Engineer: The target is an SGNH hydrolase-type esterase domain-containing protein from Calycomorphotria hydatis.

Its sequence: MGMKAASRELFRILPPPVDLYVVAGHGRSLKHWTSIGYRSLPGVLECGLWDALDSAPPVEGRSAGLITDIGNDLLYGHSADDLMRWLTEVVTRTRPHVDELVLTHMPTFSFDRLTPLAYQTFSRFFMPNVKPRPYEKMRSDLTYVSEAIDELAASVGAVTVKPEPEWYGVDPIHLRLTKKREAWRAYVESFATGEEVGEERSGVSILFARPAEMRVLGRVVRTKQPIHHDKSVKLNLY

The starting 69-residue minibinder: NDDDEWFDRLVRIATAILRRSGASDAAIRALIRLLEKFRGDKYIRLIIIATSSSSDDDDDDFDDFFDDD

The two are predicted to dock like this:
Amino acid sequence: MGMKAASRELFRILPPPVDLYVVAGHGRSLKHWTSIGYRSLPGVLECGLWDALDSAPPVEGRSAGLITDIGNDLLYGHSADDLMRWLTEVVTRTRPHVDELVLTHMPTFSFDRLTPLAYQTFSRFFMPNVKPRPYEKMRSDLTYVSEAIDELAASVGAVTVKPEPEWYGVDPIHLRLTKKREAWRAYVESFATGEEVGEERSGVSILFARPAEMRVLGRVVRTKQPIHHDKSVKLNLY
Amino acid sequence: NDDDEWFDRLVRIATAILRRSGASDAAIRALIRLLEKFRGDKYIRLIIIATSSSSDDDDDDFDDFFDDD
């Protein structure tokens, strides 16, 4: 008891890292399993985040949530009403776990810069098995969802953030590609040059961190969370 | 100072995961705006849900190959 009690007192003296829970992934749906290449990820509502939050100790300090980039299901052909039903459930499940909750609007400005031809080409190339809704219908659905997000946020005391037009610049394709390359190189170089000299920190580990559950070629792959733990951050990826 | 280093590391990790996952510039700015609101505070829990793929169709190795020169 003395060594265990002393060990518990030592852990109470050291400040705990931030518990970081992230649900992210290219092409991810709020509801359904989705695939990119040979790997699949669960929908947000079907992932392990919710069991993890239900099992987590009560939060005694500050907490925050961000729900953003939630429009993939429209590209997959799901209705705006389905998207809002699923988003409402995500928000409802998240709300009790955070003091502050932020929702972003749909990127209607960014979509308006996309020509109907570019939209149709992208949809047919990247989602050939889904008949894309007409450009104007997609535009109206994005507007509808953005307005519904305001109502949802108000109903649960969340804050909304509307992307500003200046965030996208005048020539967004070329400038974004250049900025993305420069940002990605700087990020990789910062991890490669030894900003990660601590044993608990590795840029390579973060780059290849696997979520709690995925499927690879139909096989279930489970990875223990947290996937990364250092003095500042305990990362749980779902 | 320790608070700035802690905050900078939190920001780097969260943004790295989102960028790896194809998060939009708007998502990254929303994240930073949220975190800056509470600079100096210590978050005990952060929940980030960011699931949309980038719609600008950049960032693949194919584009990097052609644009590298």
């Amino acid at each position: 008891m003395g060594m265990k009690a002393a060990s518990r007192e030592l852990f109470r003296i050291l400040p705990p890292p931030v518990d970081l829970y992230v649900v992210a992934g290219h092409g991810r749906s709020l509801k359904h399993w989705t695939s990119i290449g040979y790997r699949s990820l669960p929908g947000v509502l079907e992932c392990g985040l919710w069991d993890a939050l239900d099992s987590a100790p009560p939060v005694e300090g500050r907490s925050a949530g961000l729900i953003t980039d939630i429009g993939n299901d429209l590209l997959y052909g799901h209705s705006a009403d389905d998207l809002m039903r699923w988003l409402t459930e995500v928000v409802t499940r998240t709300r009790p776990h955070v003091d502050e909750l932020v929702l972003t609007h749909m990127p209607t400005f960014s979509f308006d810069r996309l020509t109907p031809l570019a939209y149709q080409t992208f949809s047919r190339f990247f989602m050939p098995n889904v008949k894309p809704r007409p450009y104007e219908k997609m535009r109206s659905d994005l507007t509808y969802v953005s307005e519904a997000i305001d109502e949802l946020a108000a109903s649960v005391g969340a804050v909304t953030v509307k992307p500003e037009p200046e965030w996208y610049g005048v020539d967004p394709i070329h400038l974004r590609l250049t900025k993305k390359r420069e940002a990605w190189r700087a990020y990789v170089e910062s991890f490669a040059t030894g900003e990660e000299v601590g044993e608990e920190r590795s840029g390579v580990s973060i780059l290849f961190a696997r979520p709690a559950e995925m499927r690879v070629l139909g096989r279930v792959v489970r990875t223990k969370q947290p996937i990364h733990h250092d003095k500042s951050v305990k990362l749980n990826l779902y | 100072n320790d608070d700035d280093e802690w905050f900078d590391r939190l920001v780097r990790i969260a943004t790295a995961i989102l960028r790896r996952s194809g998060a939009s510039d708007a998502a990254i700015r929303a994240l930073i705006r949220l975190l800056e609101k509470f600079r100096g505070d210590k978050y005990i829990r952060l929940i980030i849900i960011a699931t949309s793929s980038s719609s600008d169709d950049d960032d693949d190795d194919f584009d990097d190959f052609f644009d590298d020169d």

Where does it sit?

Analyst: Its strand pairs between target strands around Y21 and L66, while two helices cover neighbouring surfaces. All structures and binding effects here are computed rather than measured. Each variant is compared with the template, the best design so far, and residues are the binder's unless marked as the target's.

Engineer: Does A23->N + R45->Q + L46->F + I48->Y hurt binding?

Analyst: Yes, predicted binding suffers greatly. R45, L46 and I48 pair with the target's strands in the template, but the variant has no reliable placement, so the cause is unclear.

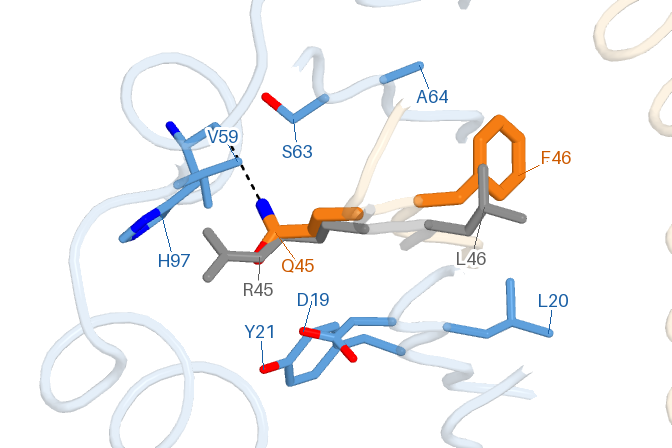
R45->Q and L46->F near target D19, Y21 and A64, with old side chains gray, new ones orange and target residues blue. These views use one predicted model apiece and draw its polar contacts as dashes; some don't hold up in repeat predictions, and the text doesn't count them.

Engineer: Does A27->K + R33->Y + I44->Q + I49->L sacrifice binding strength?

Analyst: Yes, much predicted strength is lost. K27 gains a salt bridge to target D69, but Y33 forfeits one to target E164, and the new leucine misses target L49 and W50.

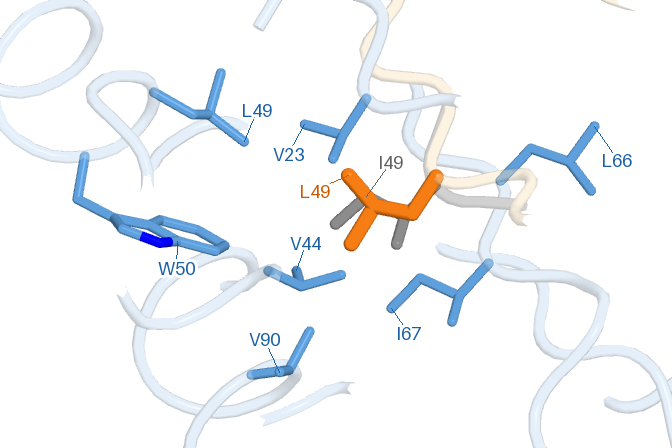
I49->L among target V23, V44 and W50.

Engineer: With L10->Y + R12->K + A14->K + L31->F, would the complex be more or less stable?

Analyst: Far less stable, by prediction. L10 rests against target V18 and V233, whereas tyrosine only grazes the former. K14 brings charge to that nonpolar patch, possibly a poor match.

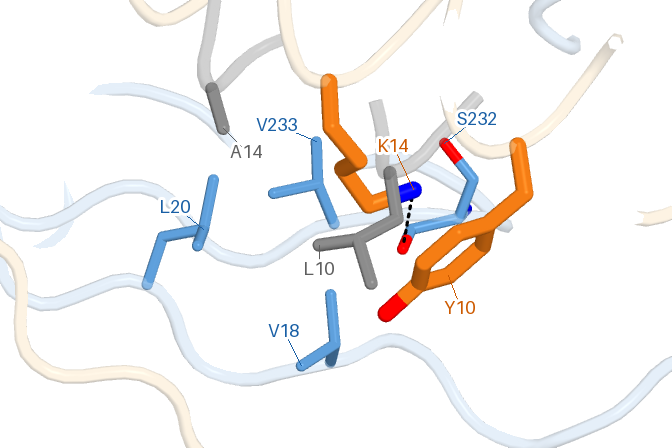
A14->K and L10->Y beside target V18 and V233.

Engineer: Can you tell me whether A16->D + Y43->H + I48->L + S53->N improves or worsens binding?

Analyst: It improves predicted binding and becomes the template. H43 trades target V18, S63 and A64 for target P15, P17 and E60. L48, still hydrophobic, moves from target L20 and V22 to target L66. The binder shifts too, and no substitution can be credited alone.

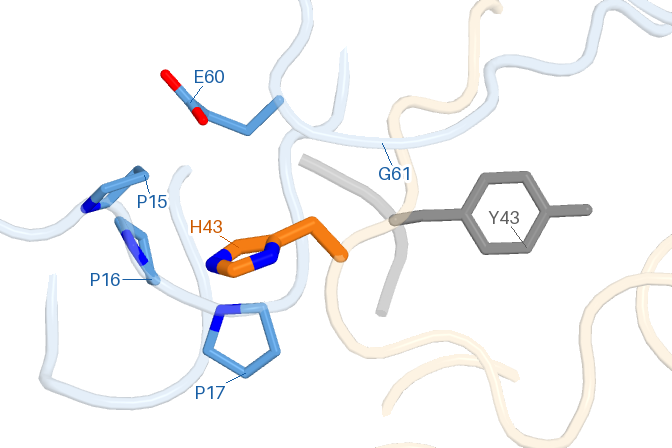
Y43->H near target P15, P17 and E60, with the old binder overlaid on the new pose.

Engineer: Does L18->Q + A26->Y + I49->S + S54->A weaken the interaction?

Analyst: Yes, the modelled interaction weakens sharply, despite Y26's broader contacts. S49 keeps the backbone pairing but no longer reaches target V23, V44 or W50, and A54 loses a hydrogen bond to target H26.

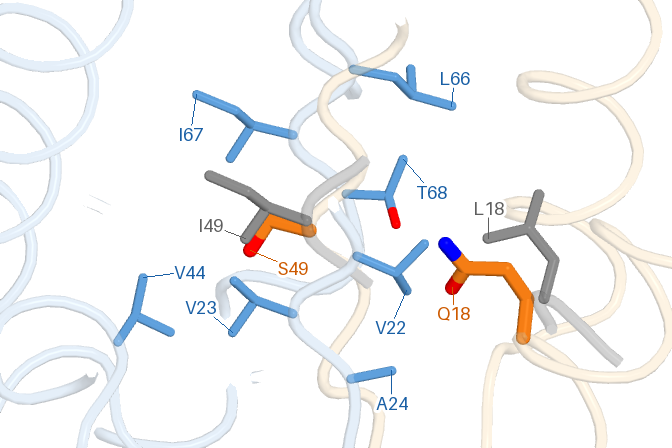
I49->S and L18->Q around target V23, V44 and L66.

Engineer: Does R19->K + I49->V + D58->A + D60->E hurt binding?

Analyst: No, predicted binding is essentially unchanged, and the template stays. Valine reaches less of the pocket than isoleucine but retains target V44, I67 and the strand pairing, which may suffice. E60 newly meets target K180.

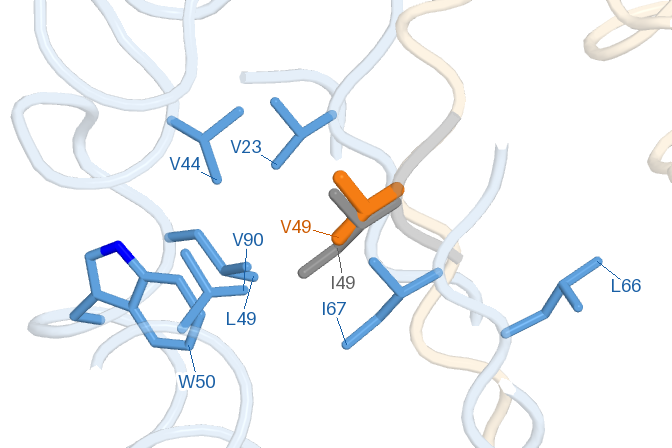
I49->V among target V44, W50 and I67.

Engineer: Does R19->E + A27->L + A50->G + D63->E sacrifice strength?

Analyst: Yes, a large loss is expected. A27 nestles against target T68, while leucine only skims it, perhaps too bulky to settle. G50 loses the backbone hydrogen bond to target G25.

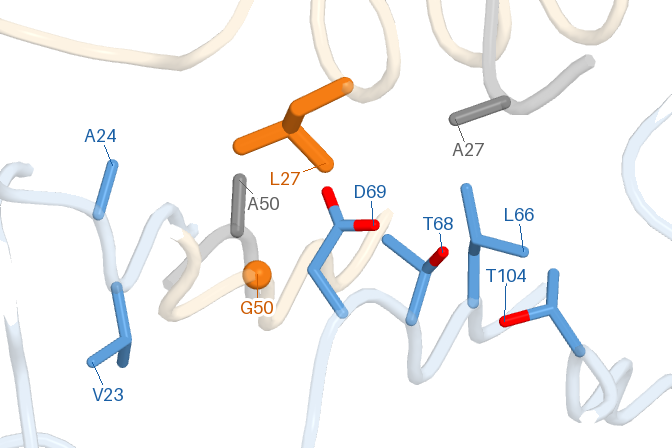
A50->G and A27->L near target V23 and T68.

Engineer: If A26->G + A30->D + L46->F + D63->N went in, would the complex be more or less stable?

Analyst: Less stable, as modelled. Replacing the alanines removes their nonpolar contacts with target P163 and V161, a plausible cost. F46 preserves leucine's contacts and adds target G65.

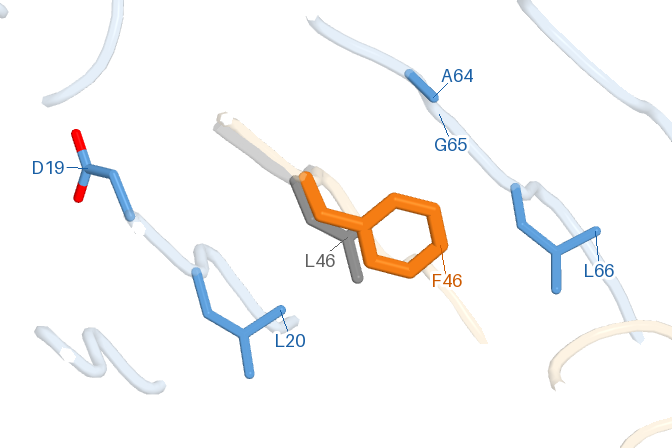
L46->F beside target L20, A64 and G65.

Engineer: Does L18->Q + L48->E + D56->E + D58->Y improve or worsen binding?

Analyst: It greatly worsens predicted binding. E48 stays paired but leaves target L66 for target V22, where burying a carboxylate is probably costly.

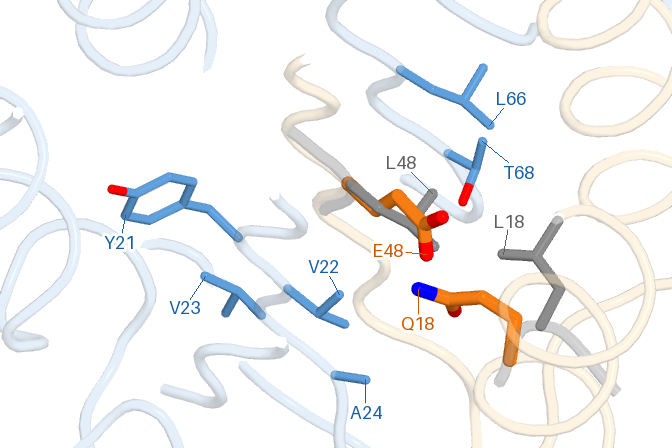
L48->E and L18->Q near target V22 and L66.

Engineer: Does D16->A + R20->F + L48->I + I49->V weaken the interaction?

Analyst: Yes, the computed interaction weakens. I48 exchanges target L66 for target V22, and V49 loses target V23 and W50. Valine appeared tolerated earlier, so suspicion falls on the reversions at 16 and 48, or F20, now against target L207.

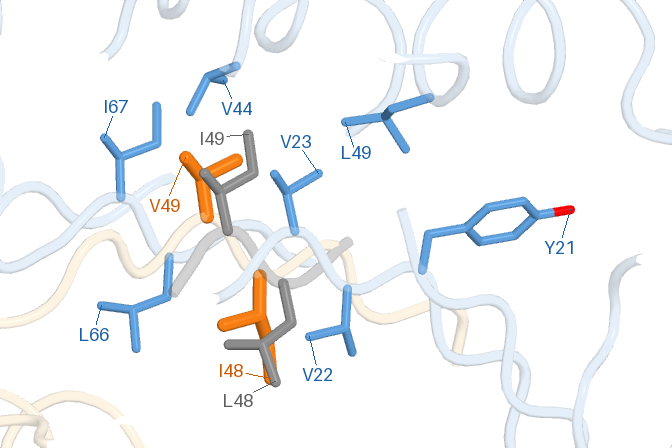
I49->V and L48->I among target V22, V44 and L66.

Engineer: Does I13->F + A30->L + F38->Q + S54->T hurt binding?

Analyst: Yes, badly, in the prediction. F38 lies across target R62, S63, A64 and E100. Glutamine offers hydrogen bonds there, perhaps poor compensation for the ring. T54 also loses the hydrogen bond to target H26.

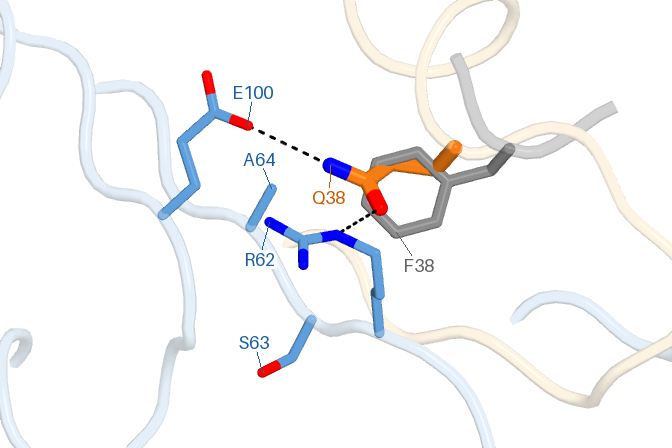
F38->Q beside target R62, A64 and E100.

Engineer: Does R19->Y + L34->K + R45->K + I49->A sacrifice strength?

Analyst: Yes, predicted strength plunges. In the template, L34 meets target A64 and V102, R45 forms a salt bridge with target D19, and I49 fills its pocket. No dependable pose emerges to show what survives.

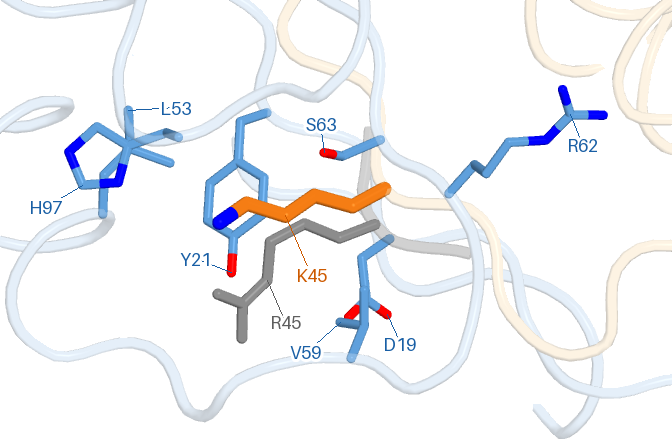
R45->K near target D19, Y21 and V59.

Engineer: Would S21->A + D25->N + N53->G + S54->L make the complex more or less stable?

Analyst: Less stable, by prediction. L54 reaches target F122 and F126 but gives up serine's hydrogen bond to target H26, and G53 may loosen the loop.

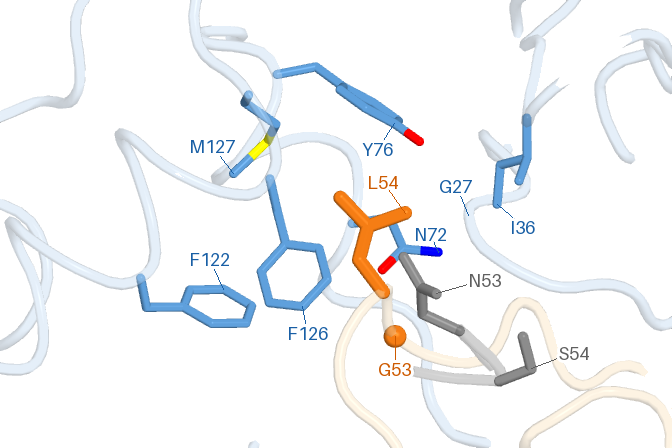
S54->L and N53->G near target N72, F122 and F126, with the old binder overlaid on the new pose.

Engineer: Can you tell me whether R19->E + K37->V + A50->S + D61->I improves or worsens binding?

Analyst: It worsens modelled binding. Uncharged V37 cannot keep lysine's salt bridge to target E100, and S50 loses the backbone bond to target G25.

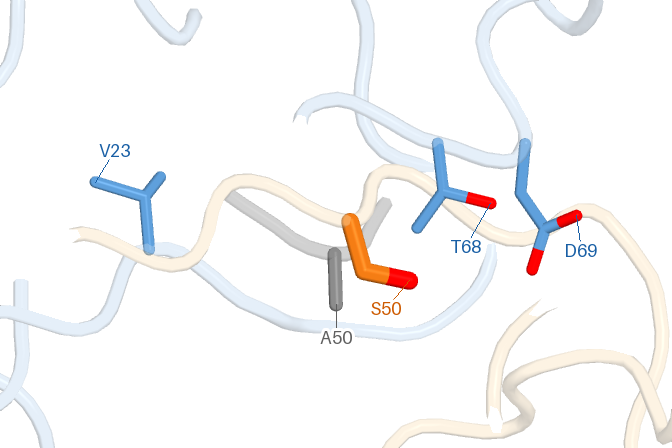
A50->S beside target V23, T68 and D69.

Engineer: Does A23->K + D25->N + A50->M + S54->P weaken the interaction?

Analyst: Yes, severe weakening is predicted. K23 gains a salt bridge to target D69, but M50 and P54 lose hydrogen bonds to target G25 and H26, and the first helix sheds hydrophobic contacts.

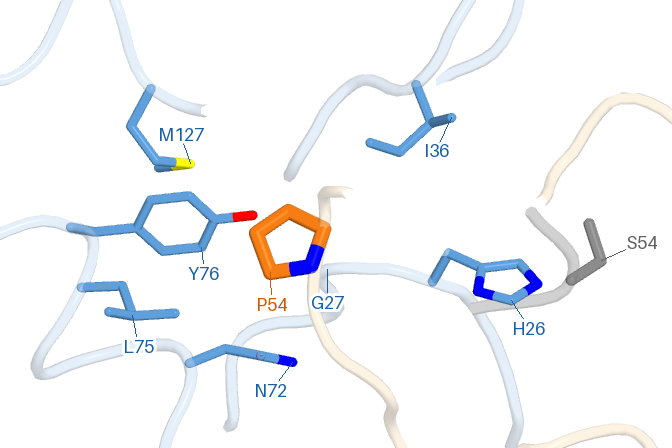
S54->P near target H26, L75 and Y76, with the old binder overlaid on the new pose.

Engineer: Does W6->A + R20->E + D25->R + S52->G hurt binding?

Analyst: No, it helps predicted binding, and this becomes the template. Where R20 made only glancing contact, E20 hydrogen-bonds to target S205 and the backbone of target I206. R25 reaches target E166, a complementary charge. These gains may outweigh A6 losing target V18 and G52 losing target D69, though none is isolated.

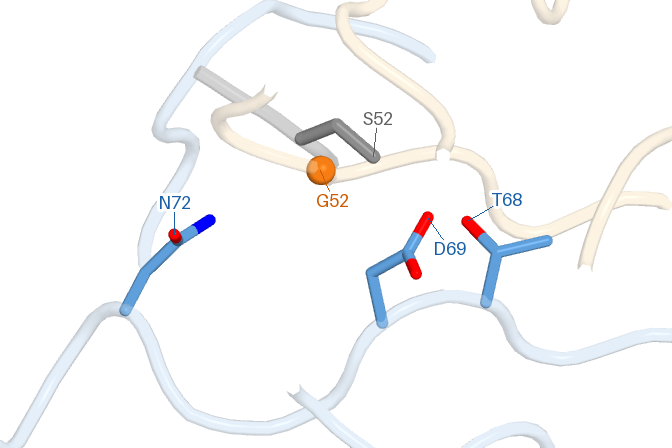
S52->G near target T68, D69 and N72.

Engineer: Does A6->M + A26->E + L48->Y + D61->R sacrifice strength?

Analyst: Yes, computed strength falls steeply. Y48 keeps target L66 and adds target V22, but the binder shifts and R9 loses its salt bridge to target D230. The ring may be too large there.

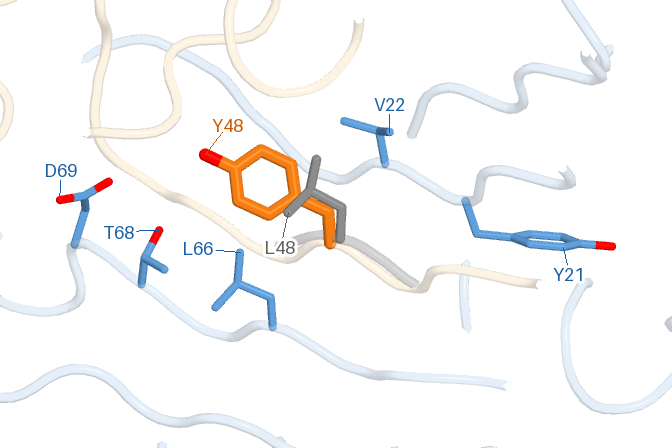
L48->Y beside target V22 and L66.

Engineer: With L46->F + I49->Q + D57->K + D61->Y, would the complex be more or less stable?

Analyst: About equally stable, as modelled, so the template stays. Q49 loses target V23, V44 and W50 but hydrogen-bonds to target T94, while F46 adds target V18, possibly compensating.

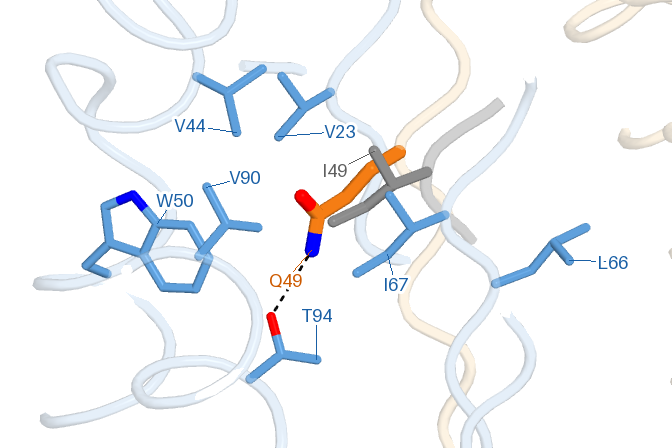
I49->Q among target W50, I67 and T94.

Engineer: Which design is best overall?

Analyst: The one combining A16->D + Y43->H + I48->L + S53->N with W6->A + R20->E + D25->R + S52->G. It is predicted to bind far better than the start, with a confidently modelled interface.

Its sequence: NDDDEAFDRLVRIATDILRESGASRAAIRALIRLLEKFRGDKHIRLILIATGNSSDDDDDDFDDFFDDD

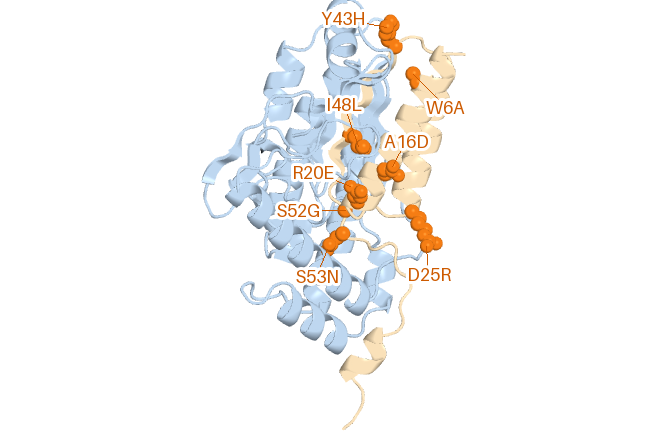
The final complex, with the target pale blue, the binder pale orange and changed side chains as orange spheres.

Engineer: What does this target want from a binder?

Analyst: The predictions favor a strand at 44 to 50 paired along both edges, with arginine at 45, leucine at 48 and alanine at 50. Isoleucine fills the pocket at 49, although valine and glutamine can be tolerated.

Around the strand, they favor hydrophobic L10, I13, I17, L34 and F38, alanines at 26, 27 and 30, salt bridges from R9 and K37, and hydrogen bonds from E20 and S54. They discourage charge or an aromatic ring at 48, and replacing A50 or S54. Because substitutions come in groups, each preference remains an inference.